The target is a plasmid stabilization system protein, with this sequence: MQKGMLFLIPYGVMAVNDFKERYTKDFLKDLKKIKSDFSLQERLKSKIQEILKNPYHYKSLRNVLKNRRRTHISSFVLIFEVIDSEGVVAFHVFKHHDEVY

Our starting binder is an antibody Fv: VH: QVQLQESGPGLVKPSETLSVTCTVSGGSISDSIYSWGWIRQPPGKGLEWIGSIDYEESTDYNPSLKSRVTISVDTSKNQFSLKLSSVTAADTAVYYCARGFFILDLSLPLNFFEDFDHWGQGTLVTVSS VL: DIQMTQSPSTLSASVGDSVTITCRASQSISSNLAWYQQKPGKAPKLLIYKASSLQSGVPSRFSGSGSGTEFTLTISSLQPDDFATYYCQQYSGGVITFGQGTKLEIK

Folding the sequences together gives this model.
Amino acid sequence: MQKGMLFLIPYGVMAVNDFKERYTKDFLKDLKKIKSDFSLQERLKSKIQEILKNPYHYKSLRNVLKNRRRTHISSFVLIFEVIDSEGVVAFHVFKHHDEVY
Amino acid sequence: QVQLQESGPGLVKPSETLSVTCTVSGGSISDSIYSWGWIRQPPGKGLEWIGSIDYEESTDYNPSLKSRVTISVDTSKNQFSLKLSSVTAADTAVYYCARGFFILDLSLPLNFFEDFDHWGQGTLVTVSS
Amino acid sequence: DIQMTQSPSTLSASVGDSVTITCRASQSISSNLAWYQQKPGKAPKLLIYKASSLQSGVPSRFSGSGSGTEFTLTISSLQPDDFATYYCQQYSGGVITFGQGTKLEIK
Repeated sequence: MQKGMLFLIPYGVMAVNDFKERYTKDFLKDLKKIKSDFSLQERLKSKIQEILKNPYHYKSLRNVLKNRRRTHISSFVLIFEVIDSEGVVAFHVFKHHDEVY
Repeated sequence: QVQLQESGPGLVKPSETLSVTCTVSGGSISDSIYSWGWIRQPPGKGLEWIGSIDYEESTDYNPSLKSRVTISVDTSKNQFSLKLSSVTAADTAVYYCARGFFILDLSLPLNFFEDFDHWGQGTLVTVSS
Repeated sequence: DIQMTQSPSTLSASVGDSVTITCRASQSISSNLAWYQQKPGKAPKLLIYKASSLQSGVPSRFSGSGSGTEFTLTISSLQPDDFATYYCQQYSGGVITFGQGTKLEIK
């Protein structure tokens, strides 16, 4: 995504790091599977905070109904959605790439 | 903007089943990031969570009420409903429906929790002969 | 089950005052605490979630702090609209519990 896309969003909406995190119950199920991997959990926490500051930086998925985007942490795929009307980033998937594709 | 509206009888006889329905507009009850909850408040008293249901129809109930509570959805009408069986005067309360959302705490152990960002106006249900 | 205890039960204050309301959990709940405002005859309104995160549309004179077992809601420079009852809420193990409430009255 071009960096200019962030600056095209109305200033008052985006200038103050206003995105709130939300999670699907499916995402919570994914996280239970990594309950004992504290290093991965810490990296996930850092990545979520990074995403909330600039969610449009990340690659969009094709044919995703709700503007889903993805990134990776090691061999895991993190899929999230930007819901501009709610000022929210919704986290949908955190799975090993073999389980996603 | 999402709006919630409770509907149901104002009066229920003891030992019968209390039934309240929440109609959701401006949003879908099938949305995967939300849950749908019932909270009650006896007159002059505090709030008591009854239970919640999510987009997969998975329910969580207050343990003190669990044996008497059923929460269900009707996606075709964009509604969810509460049934509370075997009511007594102690079940007299204002019944609220609310939209819940999930928050994740990544501290150890990994934990999540639910809060309610939109509420209906409430409907008083009185249990009396 | 986790019990939530609010103090004080009733608080009298004047417009322009700053007030603090306390919520104590019977065991650690990390930062899993929300604050709600309820005016007479109205539904509760979410103010703060995750102990200190301000809900959209809530004035910045509301702030929350705490973790573990002790949490506070602070309202600086009270306005007439702030006189209401305040509830804390926690979630643990699939169960939601509210505090008993703190009524903030105009002096």

The site spans a strand, K20 to Y23, the helix carrying K25, L28 and L31, another with Q41 and K45, and a patch around E86. Binder residues take H: or L: for heavy or light chain, numbered sequentially along each; target residues have no prefix. Every verdict on binding, like every structure, comes from prediction rather than measurement.

We begin with H:F101L, H:L108Y and H:L110R, which in this model appear to leave the antibody far worse at binding. The original CDR-H3 residues rest against R22, F38, and L31 and Q41, respectively. A charge beside nonpolar L31 may be costly, but the variant cannot be placed reliably, so we keep the start as our working design.

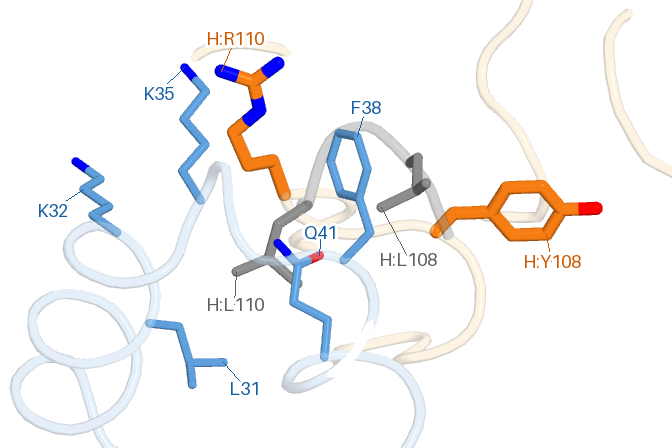
H:L110R and H:L108Y laid onto the earlier pose near L31, F38 and Q41, with old side chains gray, new ones orange and target residues blue. Only one of the repeated predictions is pictured each time, with dashes for its possible hydrogen bonds; the text follows the consensus of the predictions, so the two can differ.

As far as predicted binding goes, pairing H:S32D with H:F112I is detrimental. The serine only grazes T24, K25 and H92, while the phenylalanine lies against L28. Isoleucine might cover that leucine less well, though the new pose is too uncertain to tell.

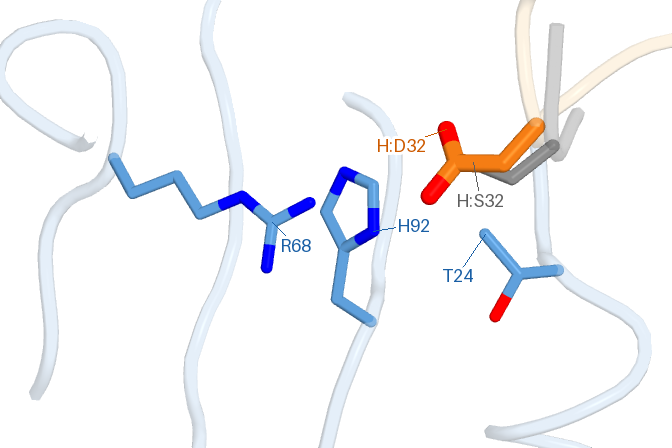
H:S32D with T24, R68 and H92.

For H:R99V with H:L106F, the modeled complex suggests essentially no change in binding. Valine gives up the salt bridge to E86, while phenylalanine extends the packing on K45 to L44 and I48. Elsewhere, H:V2 and H:F101 pick up E86, and H:D60 loses its bridge to K25. Gains may offset losses; neither swap is kept.

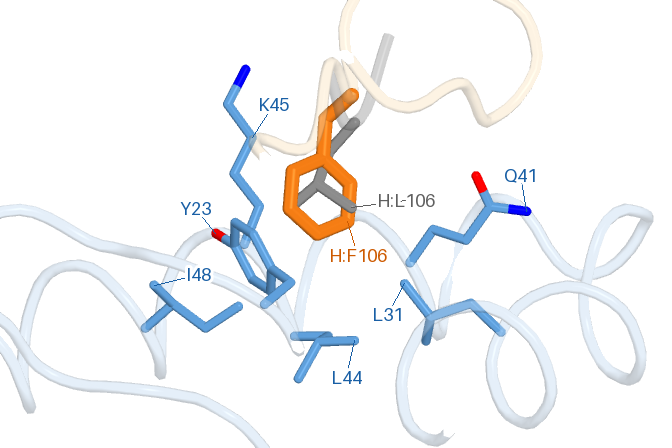
H:L106F with L44, K45 and I48.

Following H:L108T and H:F112R, the complex shows about the same computed binding. Threonine lets go of F38. Arginine still packs on L28, presumably through its hydrocarbon stem, but brings positive charge near K25, which trades H:D60 for H:E56 as a partner. The F38 contact looks dispensable, and the working design stands.

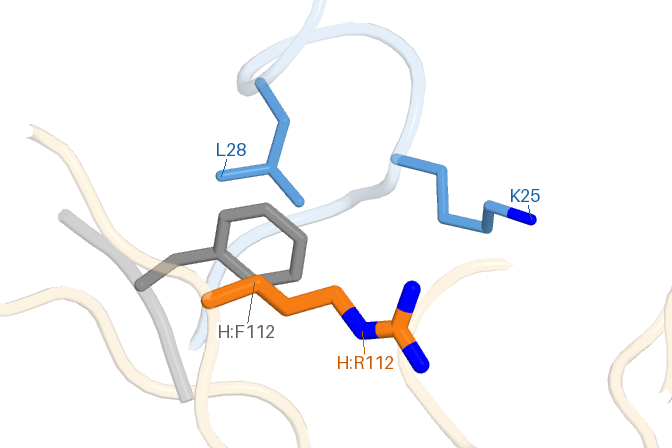
H:F112R beside K25 and L28.

After H:R99K and the framework swap L:Y49S, predicted binding is reduced. The arginine bridges to E86, and the tyrosine brushes K20 and R22. Lysine preserves the charge without arginine's forked hydrogen-bonding group, but with no dependable pose we cannot blame either swap alone.

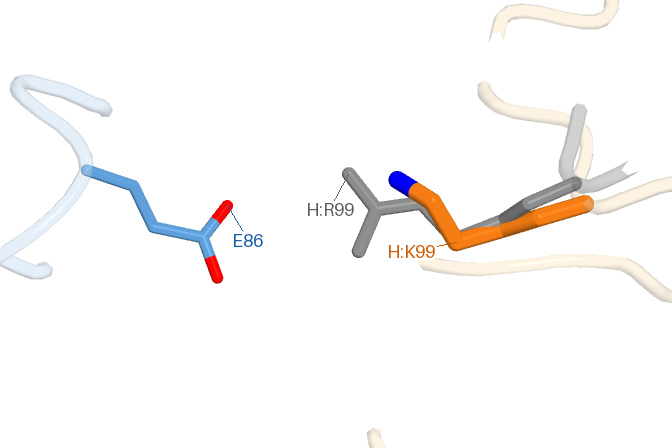
H:R99K beside E86.

In this model, H:I33E with H:S58T appears to make a worse binder. H:I33, in CDR-H1, sits against A90, while H:S58 scarcely reaches K25. The new contacts are unresolved, but burying a carboxylate against a nonpolar patch is a plausible penalty. We still hold the starting design.

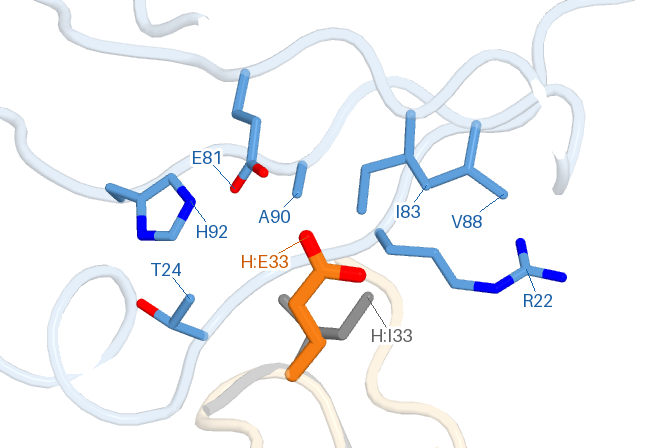
H:I33E laid onto the earlier pose, with E81, I83, V88 and A90.

Now take H:E56D, H:F102R and H:F112Y, a combination that is beneficial for predicted binding. Phenylalanine 102 simply lay against K25; arginine keeps that contact, reaches L28 and hydrogen-bonds to the Y23 backbone. Tyrosine 112 preserves the packing on L28. In CDR-H2, the shorter aspartate withdraws from both like-charged D26 and its salt-bridge partner K29, while K25 exchanges a bridge with H:D54 for a hydrogen bond with H:S58. The bond to Y23 is an attractive explanation, but the swaps arrive together, and all three enter the working design.

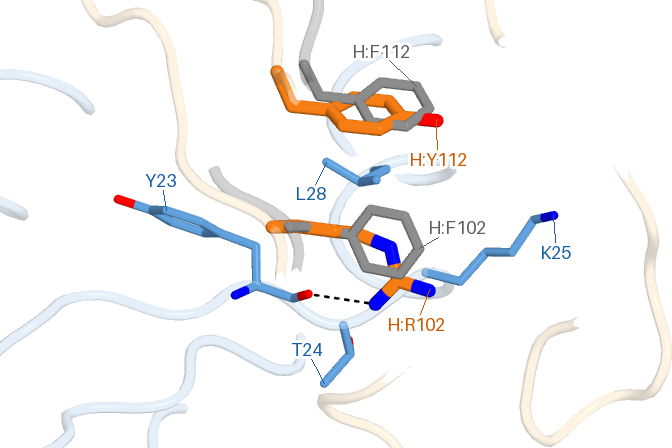
H:F102R and H:F112Y with Y23, T24, K25 and L28.

With H:I33V and L:Q55E, the modeled complex suggests tighter binding than the working design. Valine keeps isoleucine's contacts with R22 and A90. In CDR-L2, glutamate forms a salt bridge to K20 where glutamine had no steady partner. H:R102 also gains a backbone-to-backbone hydrogen bond with Y23, although it leaves L28 and H:L110 leaves Q41. The new polar contacts may outweigh those losses. We carry both swaps forward.

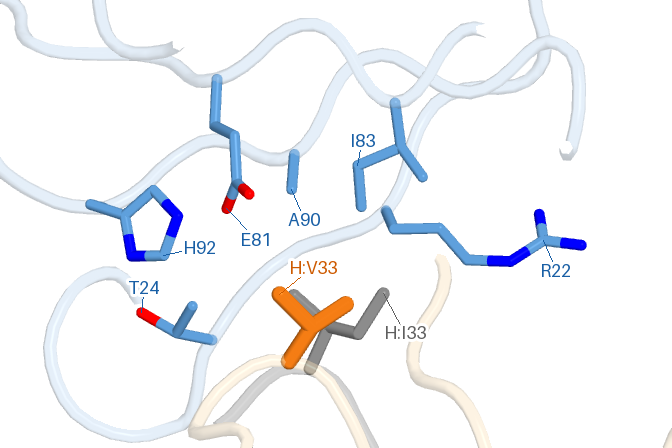
H:I33V with R22, I83 and A90.

Following H:P109S and L:Y49D, the complex shows practically unchanged binding in the prediction. Proline's packing on Q41 gives way to serine's glancing contact with K45, and light-chain position 49 only skims K20 either way. H:L110 settles against Q41 and K45, perhaps compensating. We adopt neither swap.

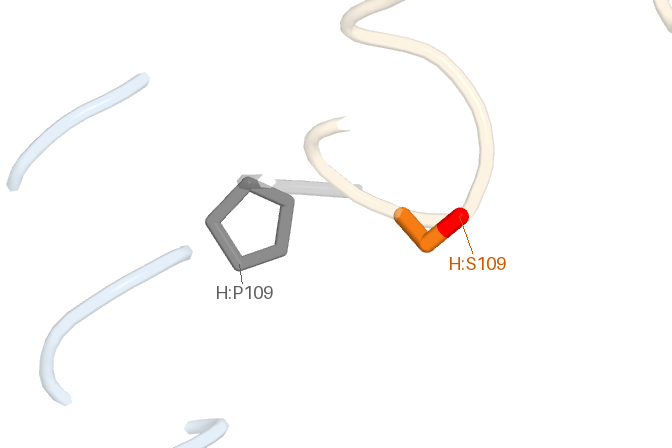
H:P109S, with the old binder laid onto the new pose and no target residue close enough to draw.

After H:L108F and L:S53T, expected binding is essentially unaltered. Leucine 108 has no lasting contact in the working design, and phenylalanine reaches F38; light-chain position 53 stays out of play. Again, touching F38 seems to buy little, so the working design stays.

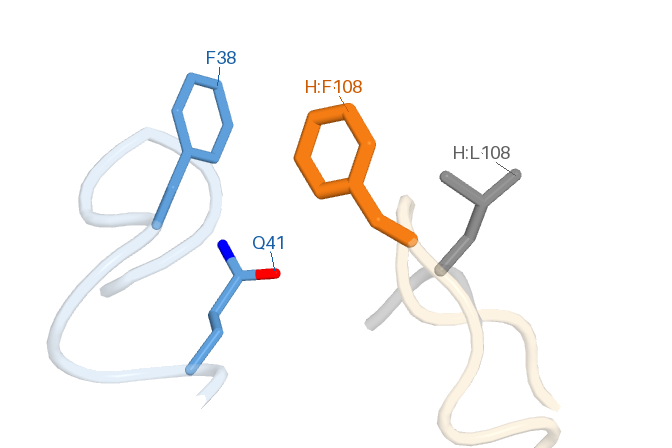
H:L108F with F38 and Q41.

In this model, H:Y34I with H:S58N appears to leave the antibody much worse at binding. Both originals make hydrogen bonds, tyrosine to E86 and serine to K25. Isoleucine's side chain cannot make one, which may matter, but no trustworthy pose emerges to check. Both swaps are dropped.

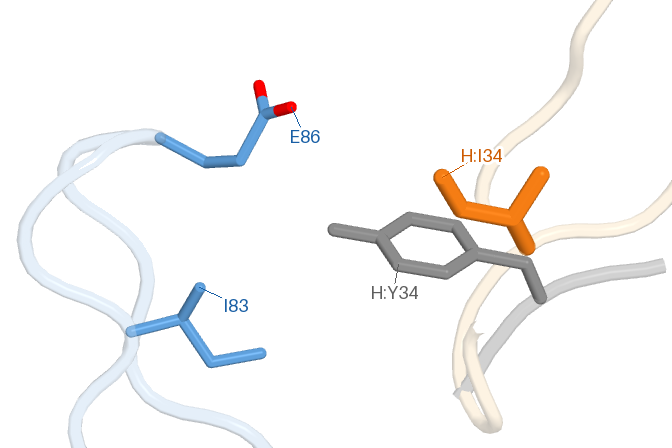
H:Y34I with I83 and E86.

For computed binding, H:F101Q with H:L110D is detrimental. Glutamine retains the packing on R22 and even adds a hydrogen bond to it. Aspartate only grazes K32, where leucine grazed K32 and K35. But the pose shifts, and the backbone hydrogen bonds from H:R102 to Y23 and H:L106 to K45 are lost. A local gain may be costing us the wider fit, and we keep neither swap.

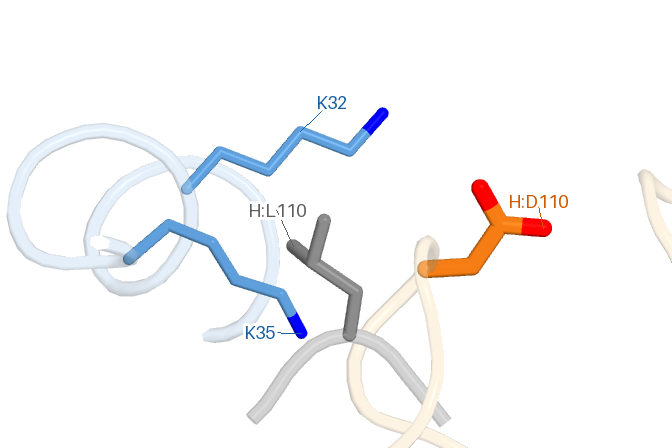
H:L110D with K32 and K35.

The modeled complex suggests that H:F101L, H:L104F and H:L106V together loosen binding greatly. Position 101 still meets R22, position 106 still meets K45, and phenylalanine 104 adds F27 to leucine's contacts with Y23, L28 and L31. Meanwhile R22 loses H:V33 and gains a bridge to H:D115. These contacts don't explain so large a drop. We set the variant aside.

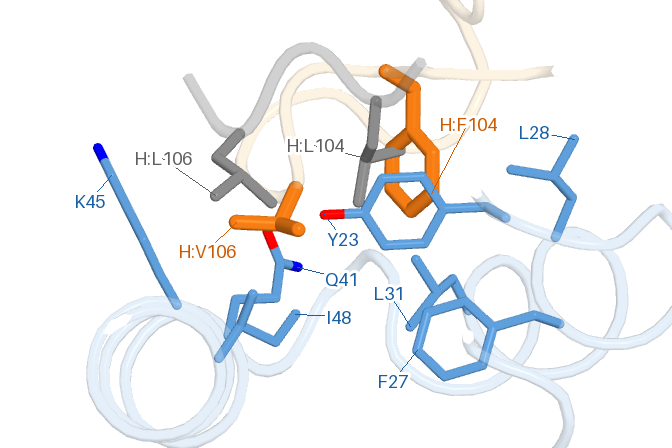
H:L104F and H:L106V with Y23, F27, L28, L31 and K45.

Following H:D54G and H:L104F, the complex shows severely impaired predicted binding. The aspartate only brushed K25, whereas the leucine nestled among Y23, L28 and L31; their replacements cannot be located with confidence. Both variants containing H:L104F fare badly, hinting that the ring fits poorly, though it is never tested alone. The working design holds.

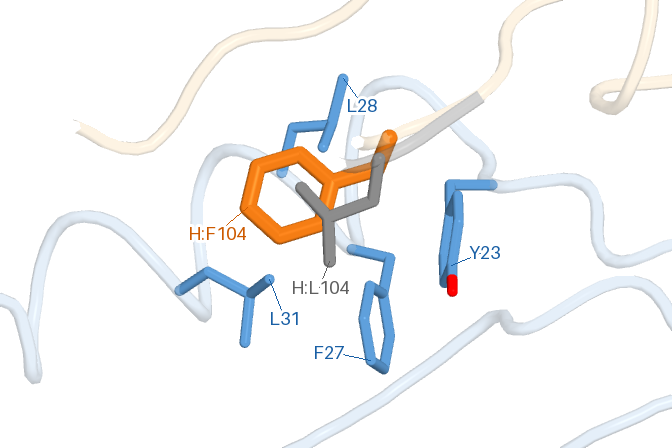
H:L104F with Y23, F27, L28 and L31.

After H:Y34R and H:R102N, modeled binding is sharply reduced. Tyrosine 34 bonded to E86, and arginine 102 held the Y23 backbone while resting on K25. Asparagine may be too short for that job, and a positive charge near E86 evidently does not rescue the pair. The pose is uncertain, and neither swap stays.

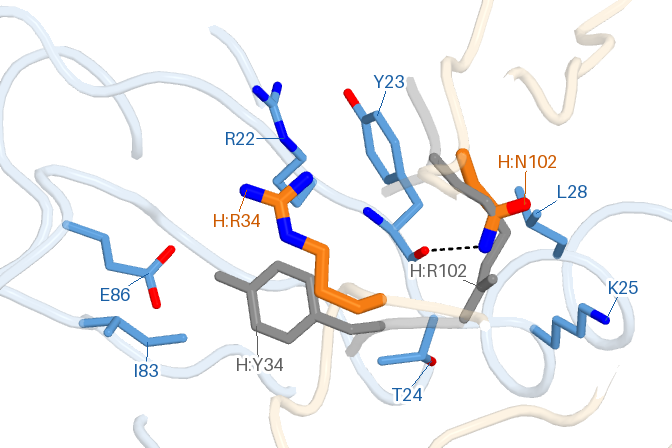
H:R102N and H:Y34R with Y23, K25 and E86.

In this model, H:S32G with H:I103T appears to make a better binder. Both positions touch lightly before and after: 32 near T24 and K25, and 103 along E21 to Y23. Around them, H:V33 moves from R22 to I83 and H:L110 regains Q41, while L:E55 loses its K20 bridge and H:D56 nears D26. Flexible glycine and polar threonine may help the loops settle, but their own contacts offer no clear explanation. We keep both.

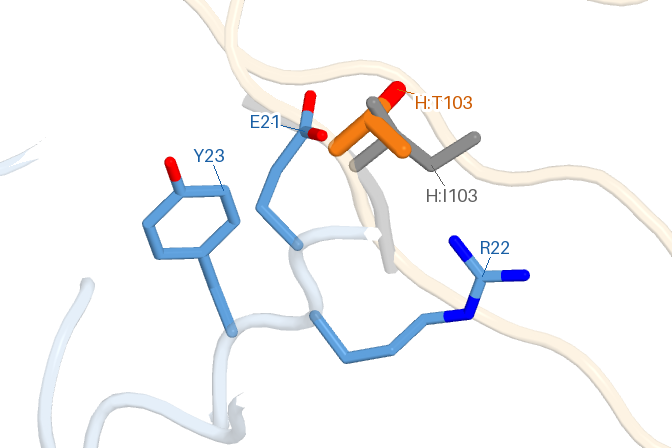
H:I103T with E21, R22 and Y23.

That gives our best design, predicted to bind far better than the start, carrying H:S32G, H:I33V, H:E56D, H:F102R, H:I103T, H:F112Y and L:Q55E: VH: QVQLQESGPGLVKPSETLSVTCTVSGGSISDGVYSWGWIRQPPGKGLEWIGSIDYDESTDYNPSLKSRVTISVDTSKNQFSLKLSSVTAADTAVYYCARGFRTLDLSLPLNYFEDFDHWGQGTLVTVSS VL: DIQMTQSPSTLSASVGDSVTITCRASQSISSNLAWYQQKPGKAPKLLIYKASSLESGVPSRFSGSGSGTEFTLTISSLQPDDFATYYCQQYSGGVITFGQGTKLEIK

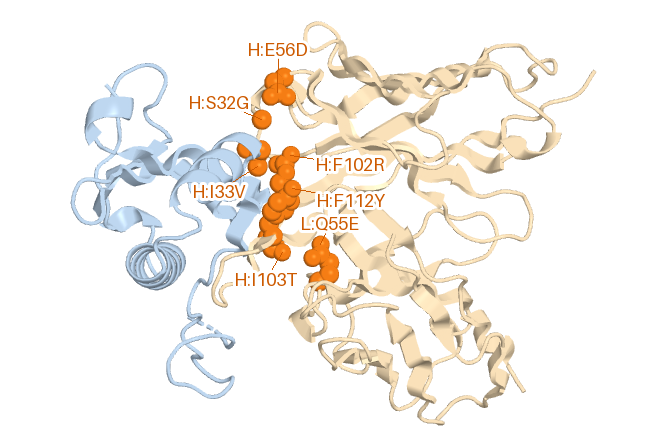
The whole final complex, target pale blue and binder pale orange, with side chains that differ from the start as orange spheres.

So what does this target want? The predictions favor a CDR-H3 that combines hydrogen bonds with nonpolar packing: arginine at H:102 on the Y23 backbone, leucine at H:104 against Y23 and L31, leucine at H:110 against L31 and Q41, and a hydrophobic residue at H:106 along K45. Aromatics at H:101 and H:112 cover R22 and L28. Around that core, they favor a compact nonpolar residue at H:33, H:Y34 and H:R99 facing E86, and polar CDR-H2 side chains meeting K25, D26 and K29, with L:K50 pairing with E21.

They discourage charge at H:33 or H:110, phenylalanine at H:104, and replacing H:Y34 or H:F101, although each warning comes from swaps made in combination. And an added contact, whether to F38 or F27, is no guarantee of better predicted binding.